# Fitting a minibinder to a mixed surface on phosphoglycerate mutase

This site on a Sphingomonadaceae phosphoglycerate mutase posed a mixed chemical problem. An exposed strand offered backbone hydrogen bonds, neighboring helices offered hydrophobic side chains, and acidic and basic residues lay among them. A 63-residue minibinder had to cover the nonpolar patches without stranding the charges.

Target sequence: MATTLLLICIAATASSREGGFPGNGEPLDAAGAREAAGVSLPNRFRGDVHRGPSRAAAETATAMGLLAQEEIALSDLSHGRWTGRSFAEIEAAEPGAMTRWLSDPSKGVPGGETLEQARLRVGAWMDRITARNDAVCAITHPMIVRAALAHALDMPLRSTLSIDVAPLSRTVLSFNRTWRLQSLGLAGESAGS

Starting binder sequence: MYKVIFNLPDGSVDVGRMSKEVIDYLIENGKIDVEVEDEDKVKYKSSTDIGQLRQYLEKLKKK

Predicted structure:
């Protein structure tokens, strides 16, 4: 018996198009909502759907035609005082801080959450769902998909920053005694392109 | 970044992108079973959250 976890990254927002750290209240943009509406899940994933509490996660689920229950463990990484700000605003206020964060994200943004803290909460949730022996869908955020990958694959958290996670990308993980990565799919990508 | 191709049981594919270091780690630890496209495809950068941040910071250096 195996558990299959399908992670769906939220659809596009203005922040995802323009460069910034979105707040929990930021909606999908119109194109993002249309793109989400074009995504369908295999029926086996539609019966057990969880989402982060953000507005974008709720709107992604709605656009996809899914009834999703809110799950606090799937909340976006808290970026503390960077939340809701563009890269340009942060660089002006805190020169060099984003460079330092990228080279060593272990400390996180002051007032925010470290990647390890996110890994622990997401990992605990993932370990609980292995008892289901069934298909589960989670709608969440790029950094939380990375935290899930780090947990499942026993990989260094900083290494997950080198994995592309984009709006509406899918990540499929399976658990049978251990977690394995079954697939990663970036929206709009094909093997022949 | 490398294009990574997952062959699915129904004959379709999923395509991801990750660094060579990540690919090597996952293969060495038995966590992944994929085809890897030649590295000369690196000429297009991802427009992901981290990719956008890296691009922004690189443009700052050049001013």
């Amino acid at each position: 018996m195996a558990t299959t976890l399908l992670l769906i990254c939220i659809a596009a927002t203005a922040s995802s198009r323009e460069g910034g750290f979105p707040g929990n209240g930021e909606p999908l943009d119109a194109a993002g909502a249309r793109e989400a509406a074009g995504v369908s899940l295999p029926n086996r994933f539609r019966g057990d759907v969880h989402r982060g509490p953000s507005r974008a996660a709720a709107e992604t689920a709605t656009a996809m035609g899914l009834l999703a229950q809110e799950e606090i463990a799937l909340s976006d990484l808290s970026h503390g005082r960077w939340t809701g700000r563009s890269f340009a605003e942060i660089e002006a206020a805190e020169p060099g801080a984003m460079t330092r964060w990228l080279s060593d994200p272990s400390k996180g943004v002051p007032g925010g959450e470290t990647l390890e803290q996110a890994r622990l909460r997401v990992g605990a949730w993932m370990d609980r769902i292995t008892a289901r022996n069934d298909a589960v869908c989670a709608i969440t955020h790029p950094m939380i998909v990375r935290a899930a990958l780090a947990h499942a694959l026993d990989m260094p958290l900083r290494s997950t920053l080198s994995i592309d996670v984009a709006p509406l990308s899918r990540t499929v993980l399976s658990f049978n005694r251990t977690w394995r990565l079954q697939s990663l799919g970036l929206a709009g990508e094909s093997a022949g392109s | 970044m490398y294009k990574v191709i997952f062959n699915l049981p129904d004959g379709s594919v999923d395509v991801g992108r990750m660094s060579k270091e990540v690919i090597d780690y996952l293969i060495e630890n038995g966590k992944i079973d994929v085809e890897v496209e030649d590295e000369d495809k690196v000429k297009y950068k991802s427009s992901t959250d981290i990719g956008q941040l890296r691009q922004y910071l690189e443009k700052l250096k050049k001013k």

All structures and binding effects described here were computed, and none was tested experimentally. Each mutant was compared with the incumbent, the best design so far, and its changes were carried forward only if it scored higher.

## The second strand and its neighbors

Asp14Ile + Arg17Thr + Tyr25Trp + Ser46Glu was strongly disfavored by the calculation. No reliable complex emerged. Binder Asp14 and Arg17 had formed salt bridges with target Arg170 and Glu189, respectively, and neither replacement carried a charge. That may have mattered, although simultaneous changes prevented assigning blame.

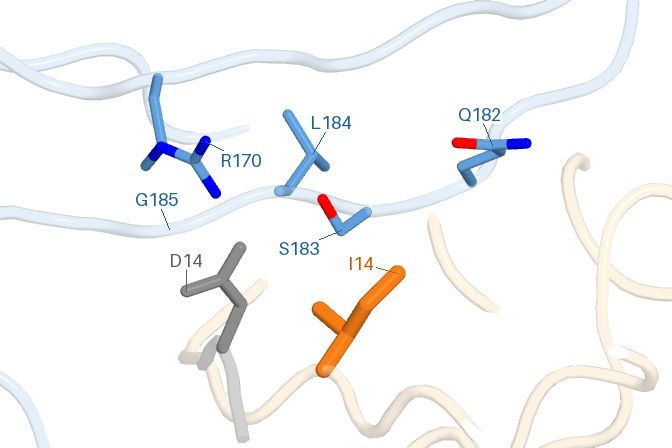
Asp14Ile, overlaid on the earlier pose near target Arg170 and Ser183, with the old side chain gray, the new one orange and target residues blue. In every panel, a dashed line is a polar contact in that particular model; the text goes by what most predictions agree on, which may be fewer bonds.

With Gly16Thr + Met18Gly + Thr48Arg + Ile50Leu, predicted affinity fell sharply. The binder's placement became uncertain. Its Gly16 had hydrogen-bonded to the backbone of target Leu184, and its Met18 had rested on target Ile163. Glycine at 18 removed that side chain, while arginine at 48 may have crowded the target's Asp164 loop.

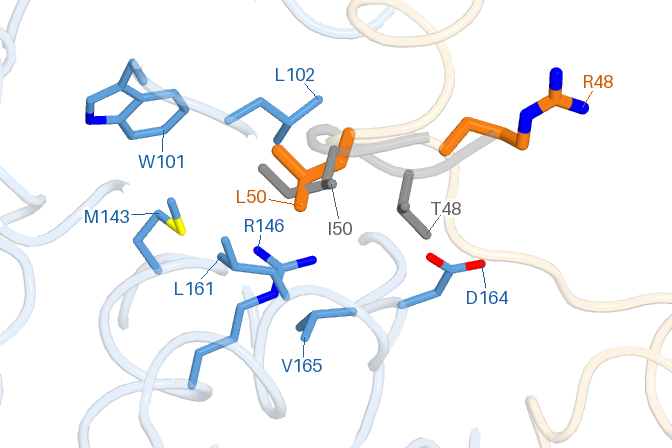
Ile50Leu and Thr48Arg with target Trp101, Leu102, Arg146 and Asp164.

Tyr25Phe + Lys31Glu + Gln52Glu + Leu53Val scored far below the incumbent. It yielded no trustworthy arrangement. Binder Leu53 had nestled among target Phe87, Met98, Trp101 and Leu102, which the shorter valine might have struggled to reach. Phenylalanine at 25 also lacked tyrosine's hydrogen-bonding hydroxyl.

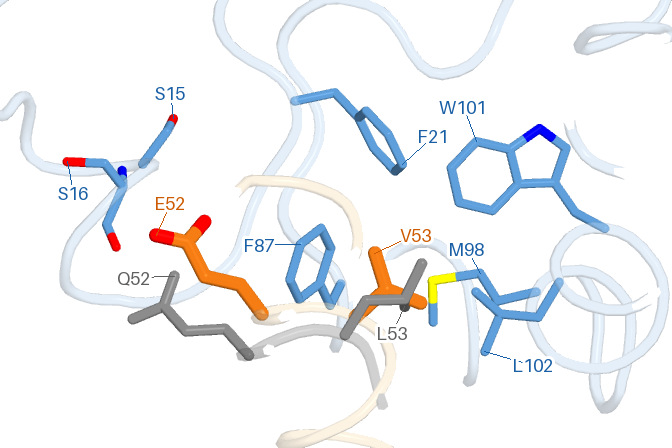
Leu53Val and Gln52Glu beside target Ser16, Phe87, Met98 and Trp101.

Predicted affinity was lower for Arg17His + Ser46Asn. Binder His17 kept the backbone hydrogen bond to target Asp164, but lost arginine's salt bridge to target Glu189 and its packing against Asp164 and Leu186. Binder Asn46 dropped serine's hydrogen bond to Asp164. Backbone pairing could thus survive while side-chain contacts disappeared.

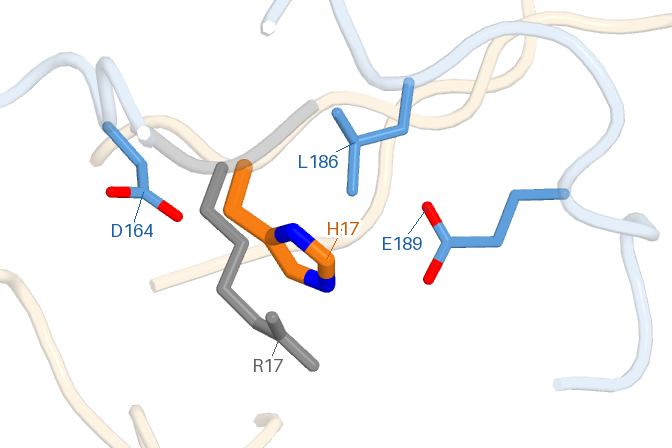
Arg17His near target Asp164, Leu186 and Glu189.

Asp14Glu + Arg17Thr + Tyr25Trp + Gln52Lys was predicted to destabilize the complex severely. No dependable model was available to inspect. Glutamate preserved the charge at binder position 14 but lengthened its reach, and threonine at 17 again gave up arginine's charge and length. Either was a plausible liability.

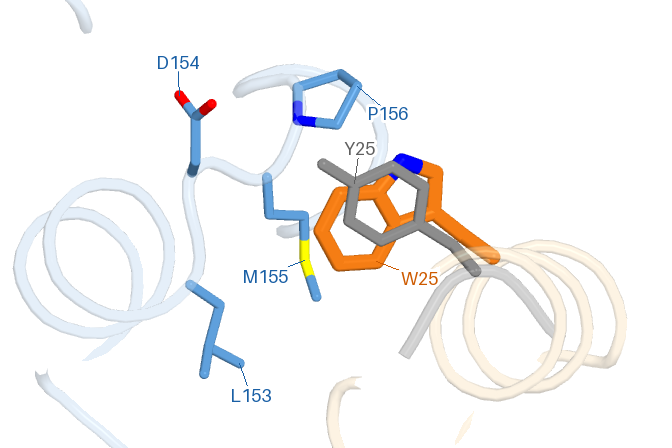
Tyr25Trp beside target Leu153, Asp154, Met155 and Pro156.

The calculation heavily disfavored Val15His + Met18Gln + Ser19Gln + Gln52Thr. How this mutant docked was unresolved. Binder Val15 and Ser19 had paired with the backbones of target Leu186 and Ser162. Valine's branching suits a strand, and polar glutamine at 18 was probably a poorer partner than methionine for target Ile163.

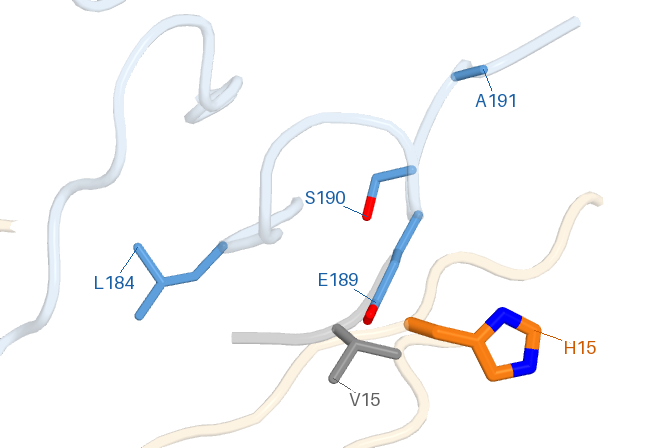
Val15His near target Leu184, Glu189, Ser190 and Ala191.

Arg17Gln + Gln52Leu scored below the incumbent. Binder Gln17 retained the backbone bond and packing and added a hydrogen bond to target Asp164, but lost the salt bridge. Binder Leu52 only grazed target Ser16 and Arg17, whose backbone glutamine had hydrogen-bonded. The new bond apparently did not offset these losses.

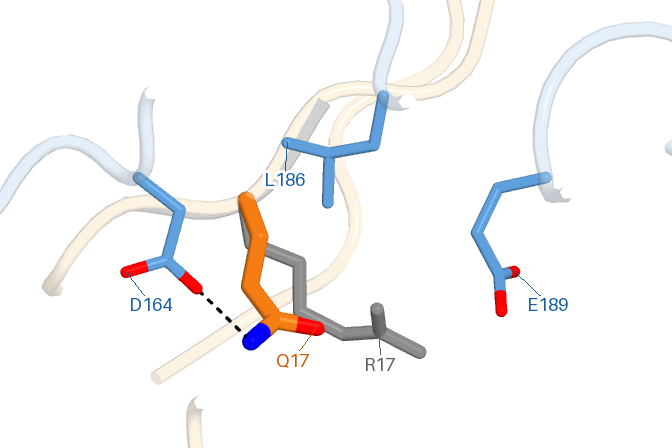
Arg17Gln with target Asp164, Leu186 and Glu189.

## The helices and the first strand

Predicted affinity dropped steeply with Val22His + Asp49Phe + Ile50Gln + Tyr56Phe. The model settled on no credible position. Binder Val22 had touched target Met155 and Ile163, and binder Ile50 had met target Trp101, Leu102 and Leu161. Burying polar replacements against these nonpolar patches may have been costly, since polar groups must first shed their water.

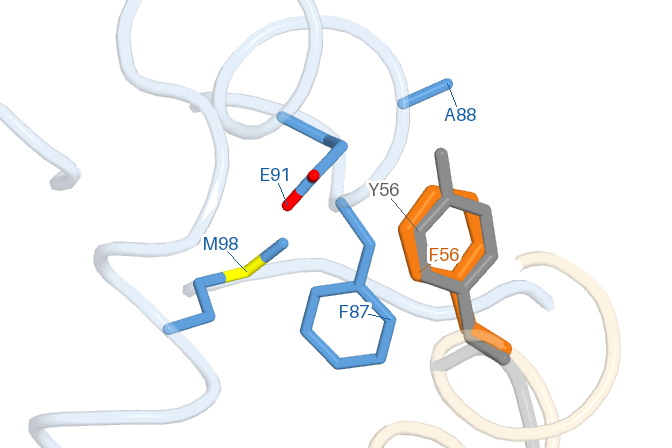
Tyr56Phe among target Phe87, Ala88, Glu91 and Met98.

Met1His + Lys3Met + Phe6Tyr + Arg17Gly was also strongly disfavored by the calculation. Its interface could not be modeled reliably. Binder Phe6 had lain along target Leu181 through Leu184, where an added hydroxyl might not have fitted. Glycine at 17 removed arginine's whole side chain and could have loosened the strand.

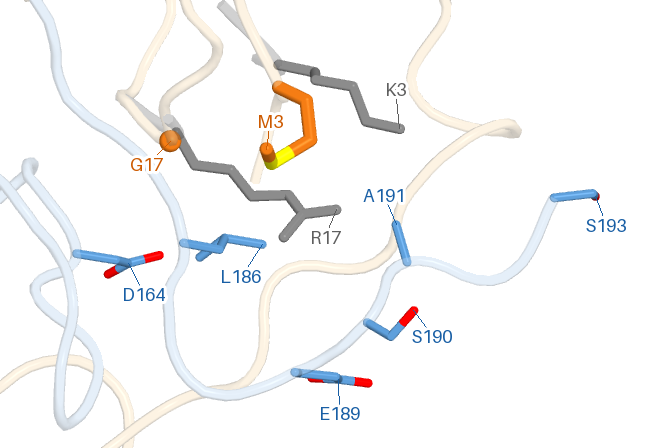
Arg17Gly and Lys3Met near target Asp164, Glu189 and Ser193.

For Lys3Glu + Asp14Ile + Tyr25Trp + Ser47Tyr, predicted affinity was much lower. The binding geometry was again uncertain. Binder Ser47 had made no lasting target contact, whereas Asp14 had engaged target Arg170 and Ser183 through polar interactions unavailable to isoleucine. That change was therefore a suspect, though never tested alone.

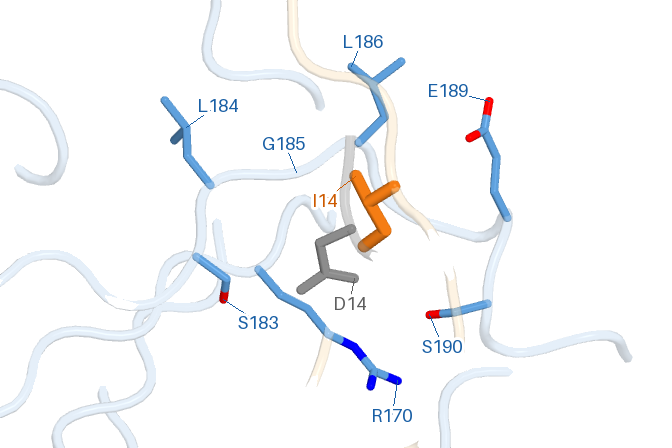
Asp14Ile beside target Arg170, Ser183 and Leu184.

Phe6Leu + Met18Gln + Asp49Asn + Leu60Arg scored far below the incumbent. No convincing complex formed in the model. The changes shrank the binder's aromatic contact with the target strand, put a polar group where methionine had met target Ile163, and neutralized the partner of target Arg146. Their individual costs remained unknown.

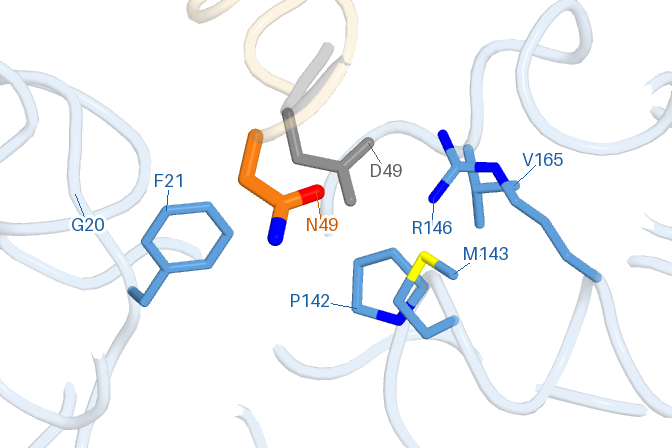
Asp49Asn near target Pro142, Met143 and Arg146.

A large predicted destabilization of the complex followed Lys3Asp + Val15Leu + Lys31Leu + Leu53Lys. The mutant could not be placed with confidence. Lysine at binder position 53 would have brought a charge into the target's hydrophobic cluster around Phe87 and Trp101, a plausible penalty.

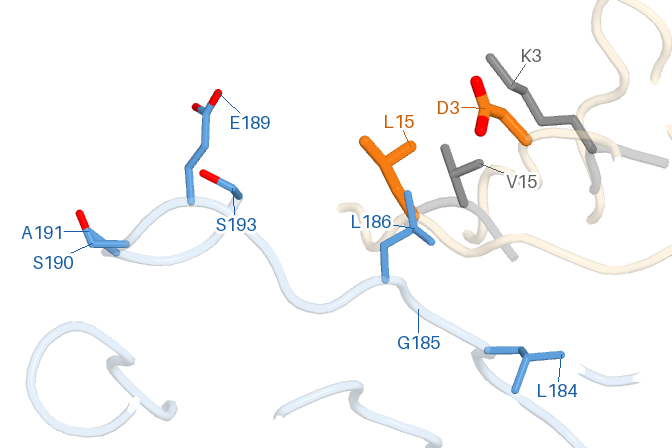
Val15Leu and Lys3Asp near target Leu186, Ala191 and Ser193.

Tyr25Trp + Thr48Ser + Asp49Pro + Tyr56Phe scored about level with the incumbent and was not kept. Binder Trp25 packed against target Asp154 through Pro156, and Phe56 retained tyrosine's partners. Binder Pro49 traded the salt bridge with target Arg146 for contact with Pro142, while binder Ser48 and Tyr44 gained hydrogen bonds to target Asp164. Gains and losses seemed to balance. Trp25 and Phe56 were tolerated here, making them weaker suspects for the earlier declines.

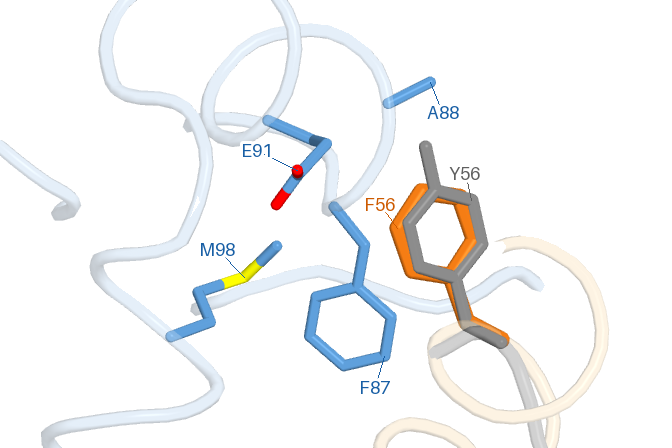
Tyr56Phe against target Phe87, Ala88, Glu91 and Met98.

## The loops and the interface rim

Predicted affinity rose with Asp40Lys + Lys45Asp, which became the incumbent. Neither binder position had held a steady target contact, and the new Asp45 sat near the like-charged target Glu189. Binder Tyr25 gained a hydrogen bond to the backbone of target Leu153, while binder Ser46 lost its bond to target Asp164. These contacts did not readily explain the gain.

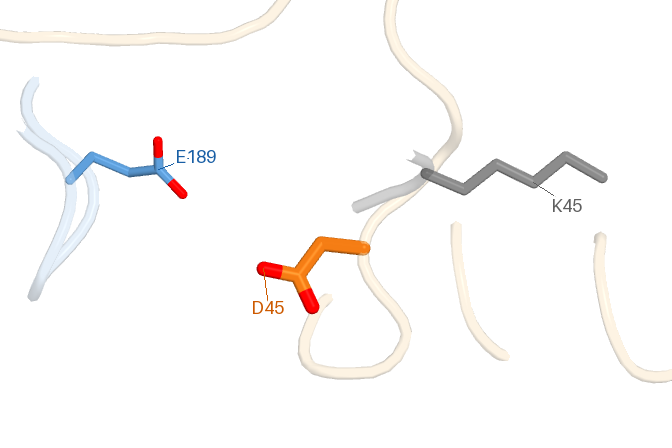
Lys45Asp near target Glu189, with the old binder overlaid on the new pose.

Lys3Glu + Asp33Leu + Thr48Ser + Gln52Lys was favored by the calculation and took over as incumbent. Binder Leu33 surrendered aspartate's hydrogen bond to target Ser174 and salt bridge to Arg180, but packed against Arg180 and Gln182 and kept the backbone bond to Leu181. Binder Ser48 gained a hydrogen bond to target Asp164. Binder Lys52 lay against target Ser16 and Arg17, still bonding to the latter's backbone, while binder Glu3 lost lysine's bonds to target Ser193. The new packing and hydrogen bond may have outweighed the losses, but no single change could be credited.

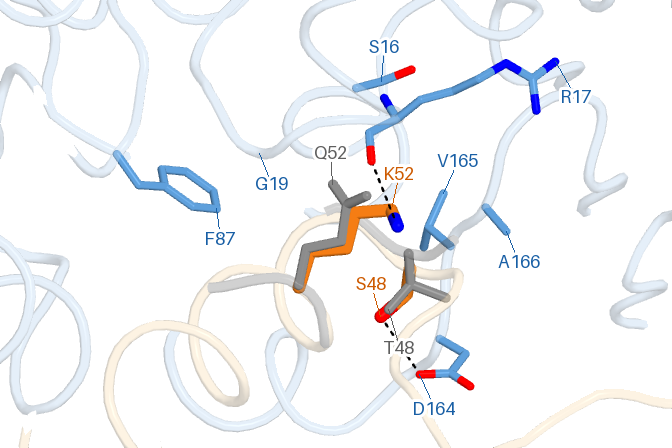
Gln52Lys and Thr48Ser with target Ser16, Arg17 and Asp164.

## The target's strand edge

Phe6His + Arg54His was predicted to destabilize the complex greatly. Binder Phe6 had covered target Leu181 through Leu184, whereas histidine merely brushed Ser183. Nearby, binder Val15 lost its backbone bond to target Leu184. Binder His54 did pack against target Leu102, so the smaller, more polar ring at position 6 seemed the likelier cause.

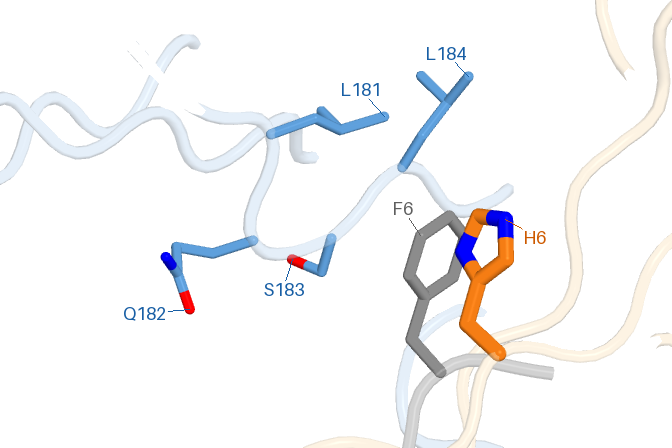
Phe6His beside target Leu181, Gln182, Ser183 and Leu184.

With Asp14Arg + Arg17Leu + Leu33Phe + Leu57Lys, predicted affinity fell a long way. No reliable docking was found. Arginine at binder position 14 would have faced the like-charged target Arg170, and leucine at 17 could not keep the incumbent's salt bridge, now made with target Asp164. Lysine also replaced a nonpolar contact with target Met98.

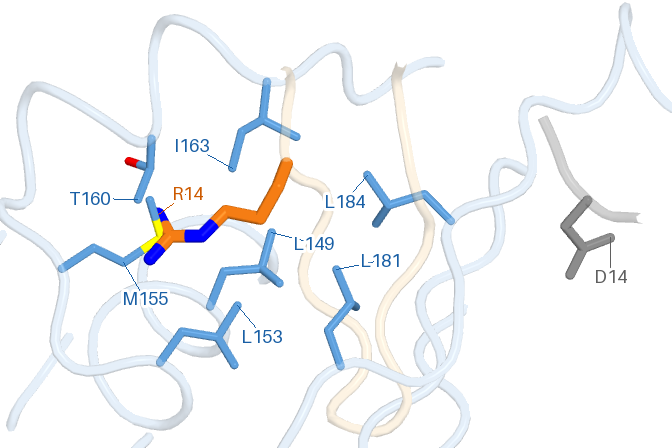
Asp14Arg, overlaid on the earlier pose, with target Leu153, Ile163, Leu181 and Leu184.

Asp14Glu + Met18Leu + Lys31Glu + Val34Ile scored far below the incumbent. Binder Glu14 kept the salt bridge to target Arg170 but lost the hydrogen bond to Ser183 and the packing against Leu184 and Gly185. Binder Leu18 retained methionine's partners. Backbone bonds from binder residues 15 and 31 to target Leu184 and Leu181 vanished, as did position 34's contact with target Gln182. Matching charge apparently did not suffice when the strand pairing loosened.

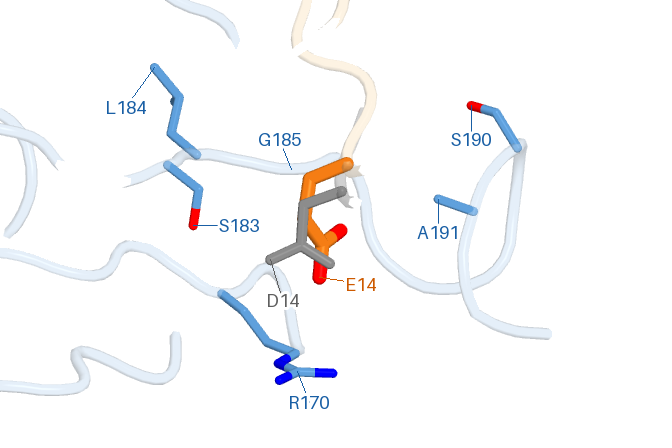
Asp14Glu with target Arg170, Ser183, Leu184 and Gly185.

## What the predictions favored

The best design carried Lys3Glu + Asp33Leu + Asp40Lys + Lys45Asp + Thr48Ser + Gln52Lys. It scored far above the starting binder and had a confidently modeled interface.

Final binder sequence: MYEVIFNLPDGSVDVGRMSKEVIDYLIENGKILVEVEDEKKVKYDSSSDIGKLRQYLEKLKKK

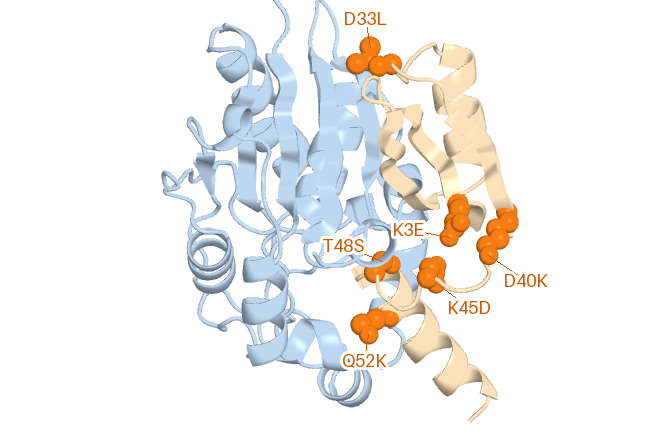
The final complex, with the target pale blue, the binder pale orange and side chains differing from the start as orange spheres.

The predictions favored an intact grip on the target's strand and adjoining loops. That meant a nonpolar aromatic at binder position 6 against target Leu181 through Leu184, a short acid at 14 for target Arg170 and Ser183, and arginine at 17 near target Asp164. Backbone bonds from binder positions 15, 17, 19, 31 and 33 completed it. Every mutant altering 6, 14 or 17 scored lower, although always with other changes present.

The best model also kept hydrophobic binder residues at 18, 22 and 26 against the patch around target Met155 and Ile163, and at 50, 53 and 57 against the helical face around target Met98 and Trp101. Binder positions 25 and 56 accepted alternative aromatics. The gains came from combined changes around the rim, including leucine at 33, serine at 48 and lysine at 52. On this computed evidence, the things to avoid were polar or charged groups in the hydrophobic patches, a positive charge facing target Arg170, and changes that disturbed the backbone pairing.